Client: What is the target, and where does the binder sit?

Consultant: It is a putative Zn peptidase from Clostridium. The site consists of strands and nearby loops, with an acidic stretch beside aromatic and aliphatic side chains.

Client: Here is the target sequence: MQSKIYMNIKNLANQLVKKYGLRDPLEIVLAKGIILLEEDLGEVYGYCHTYKRQSFIHLNKNCSLKTKRLVCAHELGYLLIHPKEEIHVVTNSSLEPKDDFERYAKIFAAHLLISDERVKEYEGKSAEDMAKYLNLPLNLVLIKLNS

And the starting minibinder, of 94 residues: MAEELKQKIIDLLKKEFPDAEVEGSVVTLPNGILIIVAVDERLGESAFLNVYNKGKGYQIDREEVNKLIEKAEEKGDIEEVKKALEEVLKEVQQ

Backbone model:
Amino acid sequence: MQSKIYMNIKNLANQLVKKYGLRDPLEIVLAKGIILLEEDLGEVYGYCHTYKRQSFIHLNKNCSLKTKRLVCAHELGYLLIHPKEEIHVVTNSSLEPKDDFERYAKIFAAHLLISDERVKEYEGKSAEDMAKYLNLPLNLVLIKLNS
Amino acid sequence: MAEELKQKIIDLLKKEFPDAEVEGSVVTLPNGILIIVAVDERLGESAFLNVYNKGKGYQIDREEVNKLIEKAEEKGDIEEVKKALEEVLKEVQQ
């Protein structure tokens, strides 16, 4: 059951890349017609919500571009895997997996941000080296490698 | 215009919850509940209040937010606004 769900999430991310010819989550959300907003959110990294089938992703304008991409990929995963009509907020505590839906969104983000081709290019190197070269968090790279 | 509407709503929320912490669009209540003001011209120059607590979310849609603003401005009828928000807060509490 769990490995089938994880494979379905990987396939979802790969299908988006194939459909749009894009791997950057900021570009994909715009291509999907998701409204992307940047604003001051204090200590909140970002959040998503849906109104009458229109999805919105809000990113904290004070975050680095790297962080905005990570949060955007995570929120995109949440929107695609879960029913609309809920609000999802990313804070420091959201970086810890607290339920299956957070875990699924992280798996989606890992497969969206890291291609299988990039993994093959780093075959034989440590996960730490891969994370440094890709400029991504180690925990995200580990998720990709264990999938 | 969007920034003016956002600030108007934030000022209203500060009246209702004087102990709340405000950072940008986010109003944090002492019990940890977040009230996030979403305003954008693509939303028709109206606002949503996105109330969030520990994985539970509730959206006050733009029509209801507009009614709350009108009541507050018409009479300073803060008690009806407080009542509506308290009902939403109960929906997101543990």

Consultant: Every structure and effect on binding here comes from computation, with no experiment behind it.

Client: The first trial is E23K, in the binder's first strand. What happens?

Consultant: The modelled interface improves. Glu23 lies against target Gly42, close to the like charge of target Glu43. Lysine keeps the Gly42 contact and forms a salt bridge with Glu43, so attraction probably replaces repulsion. Binder Gln59 also gains a hydrogen bond to the backbone of target Thr50. This becomes the current lead.

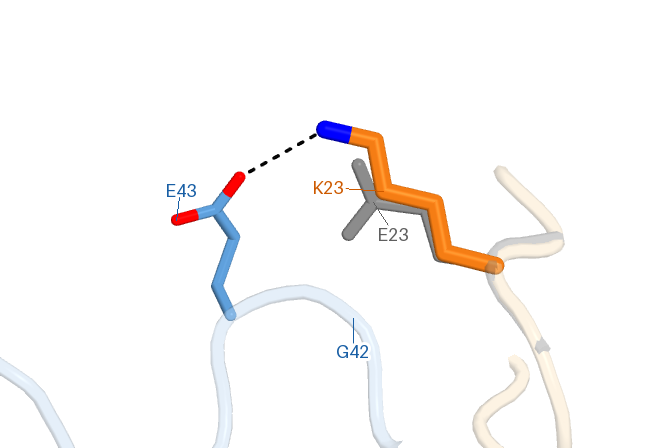
E23K beside target Gly42 and Glu43, with the old side chain gray, the new one orange and target residues blue. In every panel, a dashed line is a polar contact in that particular model; some don't hold up in repeat predictions, and the text doesn't count them.

Client: What about N50H, in the fourth strand?

Consultant: It scores about level with the current lead, so Asn50 stays. Histidine keeps the contact with target Ile87 and adds target Tyr47 and His49. Other contacts form too, but binder Gln59 loses its bond to target Thr50, so the changes may cancel.

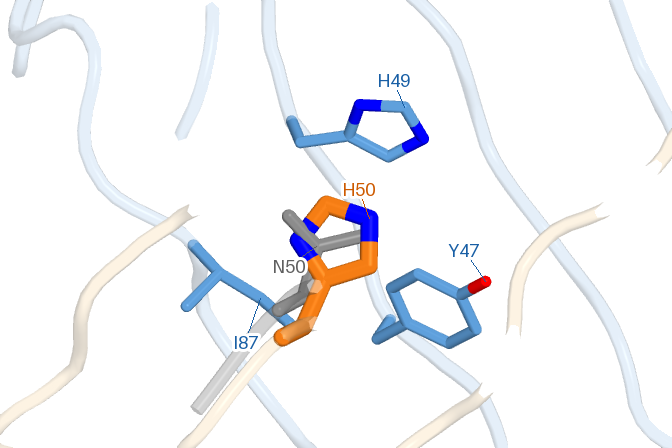
N50H with target Tyr47, His49 and Ile87.

Client: And G24K, in the loop after the first strand?

Consultant: That is expected to be a much weaker binder. Gly24 only grazes target Asp40. The lysine variant cannot be placed reliably, so its contacts offer no explanation.

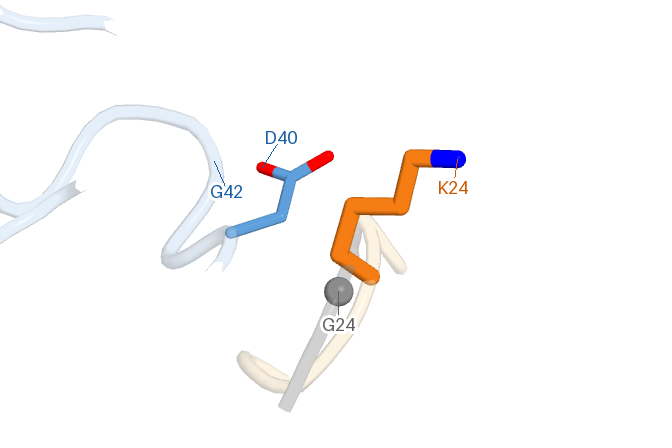
G24K near target Asp40 and Gly42.

Client: How does Y58K fare, in the fifth strand?

Consultant: It is predicted to bind more tightly, and joins E23K in the current lead. Tyr58 brushes target Ile87, while lysine lightly touches both Ile87 and Glu86. Binder Gln59 exchanges its bond to target Thr50 for a backbone hydrogen bond to Glu86. A positive charge near that glutamate may help, although no salt bridge appears.

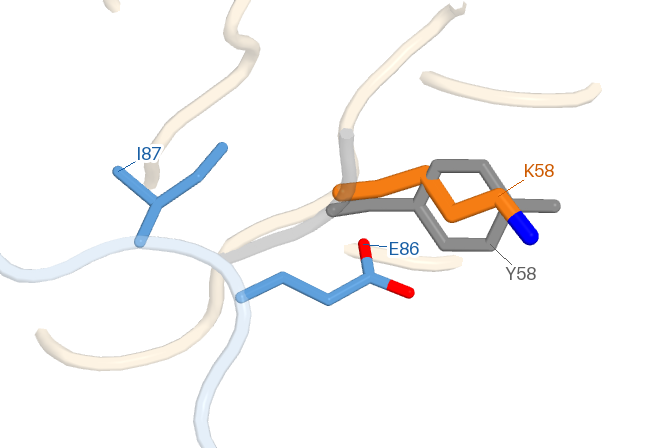
Y58K beside target Glu86 and Ile87.

Client: What does G24N do?

Consultant: The modelled interface deteriorates. Asparagine rests against target Asp40 and hydrogen-bonds to its backbone, but binder Ser25 loses its own backbone bond to that residue. The salt bridge from binder Lys6 to target Glu39 also goes. The new contact seems a poor trade.

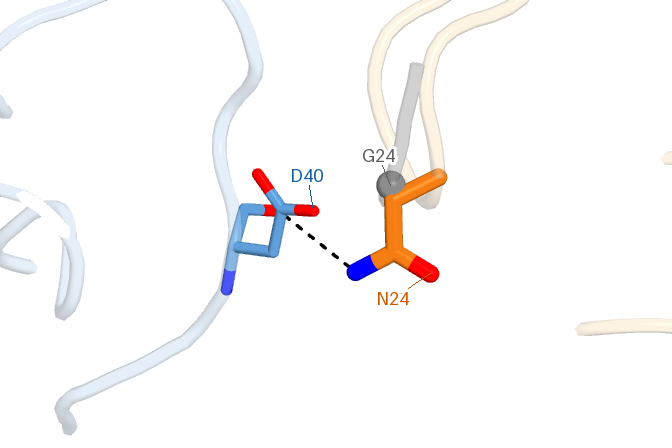
G24N next to target Asp40.

Client: And A38G, in the third strand?

Consultant: It scores below the current lead. Ala38 makes faint contact with target Tyr47, His49 and His58, and glycine retains only Tyr47. Removing the methyl group may leave a gap or loosen the strand.

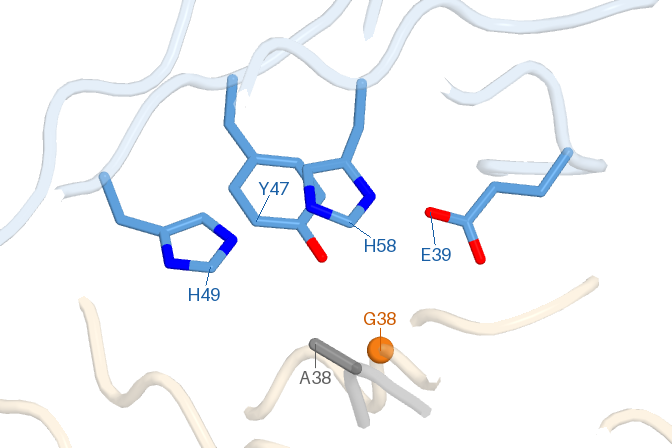
A38G with target Glu39, Tyr47, His49 and His58.

Client: What comes of the loop swap S46L?

Consultant: The design is predicted to bind far more tightly. Ser46 has no lasting contact, whereas leucine settles against target Tyr51 and Phe56, plausibly burying their rings. Binder Arg42 and Leu43 now reach target Leu37, and Arg42 hydrogen-bonds to the backbone of target Glu38. The current lead becomes E23K+S46L+Y58K.

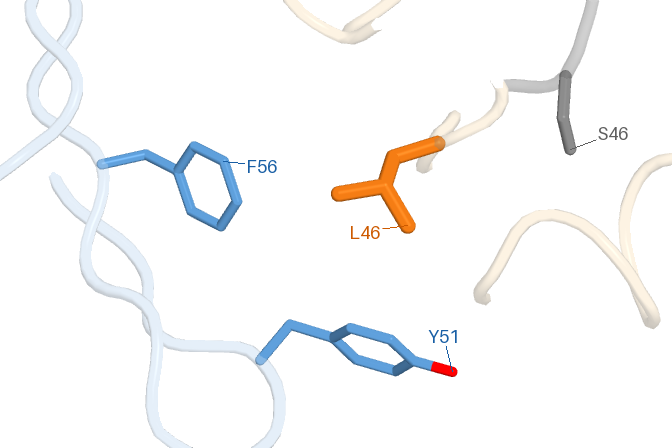
S46L with target Tyr51 and Phe56, the old binder overlaid on the new pose.

Client: How about N50V?

Consultant: This variant is expected to be a weaker binder. Valine touches target Tyr47 and Ile87, as asparagine does in the current lead. Elsewhere, binder Asp40 meets target Leu37, and binder Arg42 loses its bond to target Glu38. The local contacts don't explain the decline.

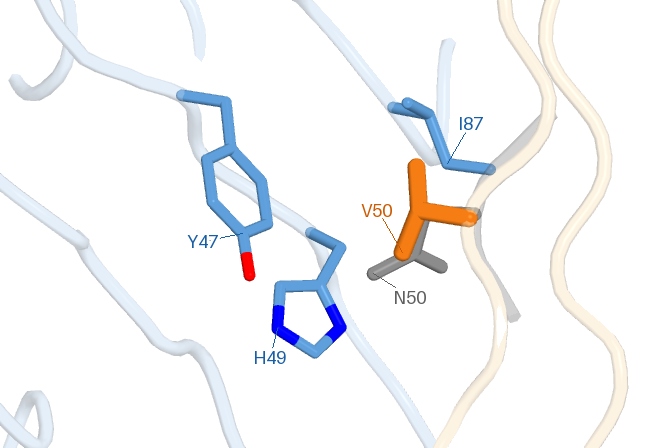
N50V near target Tyr47, His49 and Ile87.

Client: And the trial with G24Y?

Consultant: It scores far below the current lead. Tyrosine lies against target Asp40 and hydrogen-bonds to it, yet binder Ser25 loses its backbone pairing there. Binder Arg42 and Leu46 also let go of target Glu38 and Phe56, respectively. The ring may push the loop out of position.

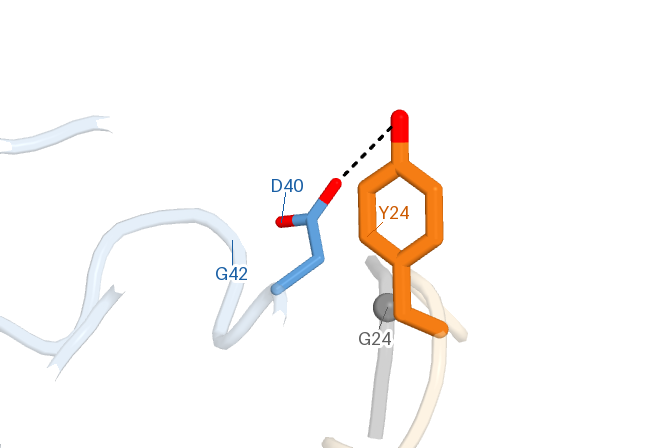
G24Y beside target Asp40 and Gly42.

Client: What happens with L43Y, in the loop after the third strand?

Consultant: The design is predicted to bind more weakly. Leu43 nestles against target Leu37 and Phe56, but tyrosine finds no stable partner, perhaps because it is too bulky. Binder Asp40 reaches Leu37, while binder Arg42 loses its hold on target Leu37 and Glu38, and binder Leu46 leaves target Tyr51.

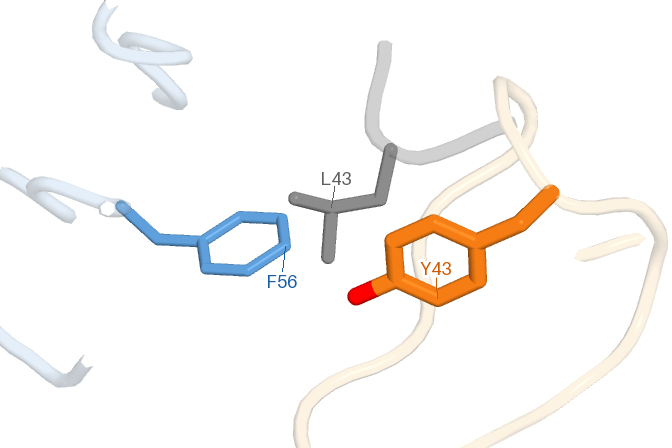
L43Y near target Phe56, the old binder overlaid on the new pose.

Client: And D40A, in that same binder loop?

Consultant: The modelled interface deteriorates sharply. The binder's Asp40 has no steady contact in the current lead, and alanine gains one with target Phe56. However, binder Arg42 and Leu43 both leave target Leu37, and the bond to target Glu38 breaks. The aspartate may help shape the loop for its neighbours.

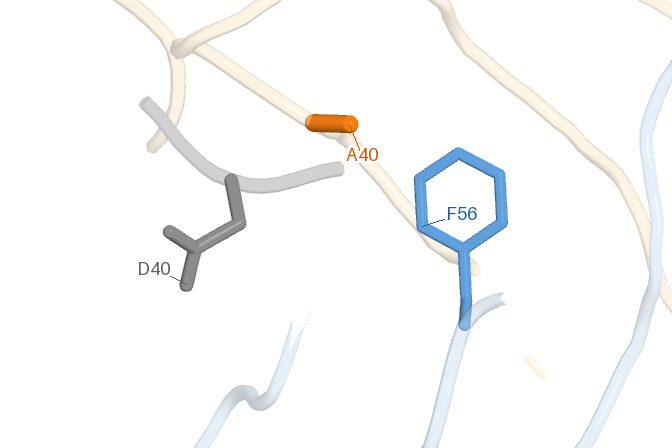
D40A near target Phe56, with the old binder superimposed on the new pose.

Client: What does Y52N do, in the fourth strand?

Consultant: A much weaker binder is expected. The tyrosine ring spans target Ile87, His88 and Val89, while asparagine reaches only Val89, so it likely covers too little surface. Binder Arg42 loses its bond to target Glu38 as well.

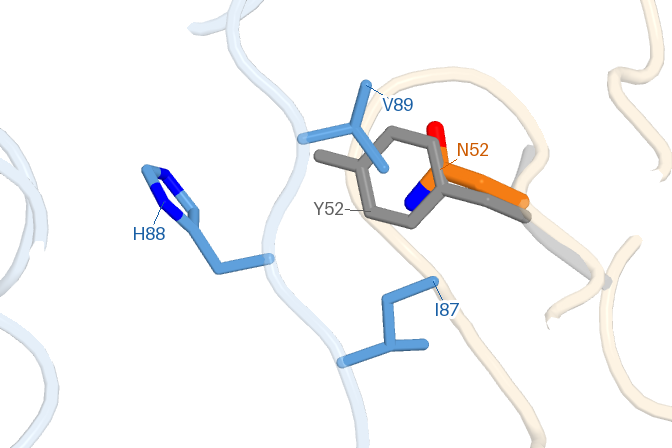
Y52N with target Ile87, His88 and Val89.

Client: How does Q59N compare, in the fifth strand?

Consultant: It scores far below the current lead. In that lead, Gln59 hydrogen-bonds to target His49 and the Thr50 backbone, and leans on target Ile87. Asparagine keeps only the backbone bond to target Glu86. With the same amide on a chain one carbon shorter, it apparently lacks the reach.

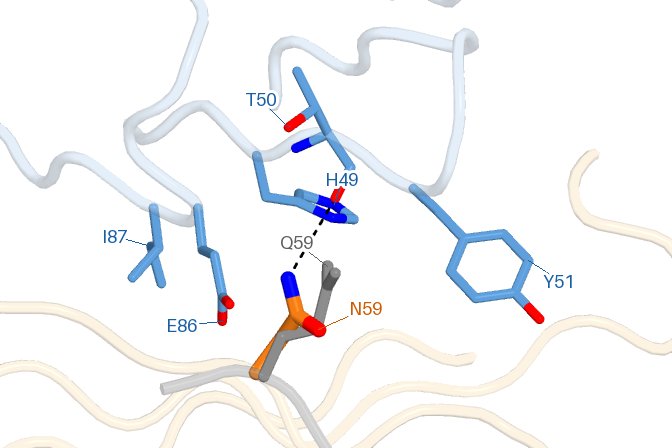
Q59N among target His49, Thr50, Tyr51, Glu86 and Ile87.

Client: What about G24Q?

Consultant: It is predicted to bind much more weakly. Glutamine makes fuller contact with target Asp40 than glycine does, and binder Ile36 gains target Val89. But binder Ser25 loses its bonds to target Glu39 and Asp40, and binder Leu46 slips off target Phe56. Every replacement tried for Gly24 fares worse, which suggests the loop needs glycine's small size or backbone freedom.

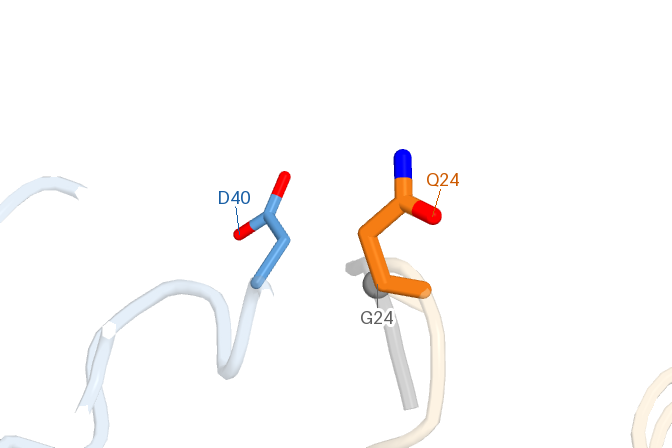
G24Q next to target Asp40.

Client: And D61G, in the loop after the fifth strand?

Consultant: Here the modelled interface deteriorates. Asp61 sits against target Tyr51 and hydrogen-bonds to it, whereas glycine hardly reaches it. Binder Arg42 and Leu46 also lose target Glu38 and Phe56, respectively. The missing bond and a looser loop could both contribute.

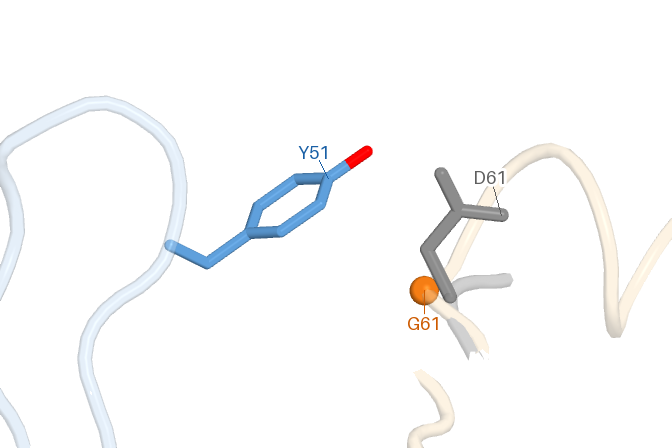
D61G beside target Tyr51.

Client: Which design is best overall?

Consultant: E23K+S46L+Y58K, which is predicted to bind far more tightly than the start and has a confidently modelled interface. Its sequence is: MAEELKQKIIDLLKKEFPDAEVKGSVVTLPNGILIIVAVDERLGELAFLNVYNKGKGKQIDREEVNKLIEKAEEKGDIEEVKKALEEVLKEVQQ

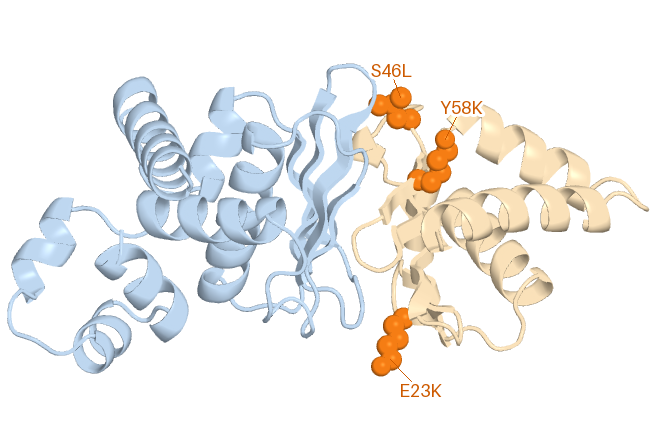
The final complex, with the target pale blue, the binder pale orange and side chains that differ from the start as orange spheres.

Client: So what does this target want from a binder?

Consultant: The predictions favor positive charge near its glutamates, with binder Lys23 pairing with target Glu43 and binder Lys58 near target Glu86. They also favor hydrophobic cover over target Leu37, Tyr51 and Phe56, supplied by binder Leu43, Leu46 and Phe48, and a broad ring like binder Tyr52 across target Ile87 to Val89.

The binder's favored polar anchors are Ser25 for target Glu39 and Asp40, the long amide of Gln59 for target His49 and Thr50, and Asp61 for target Tyr51.

On the binder, the predictions argue against adding a side chain at Gly24, trimming Ala38, Tyr52, Gln59 or Asp61, and placing tyrosine at 43 or valine at 50. They also favor keeping binder Asp40, which seems to support the interface without steadily touching the target.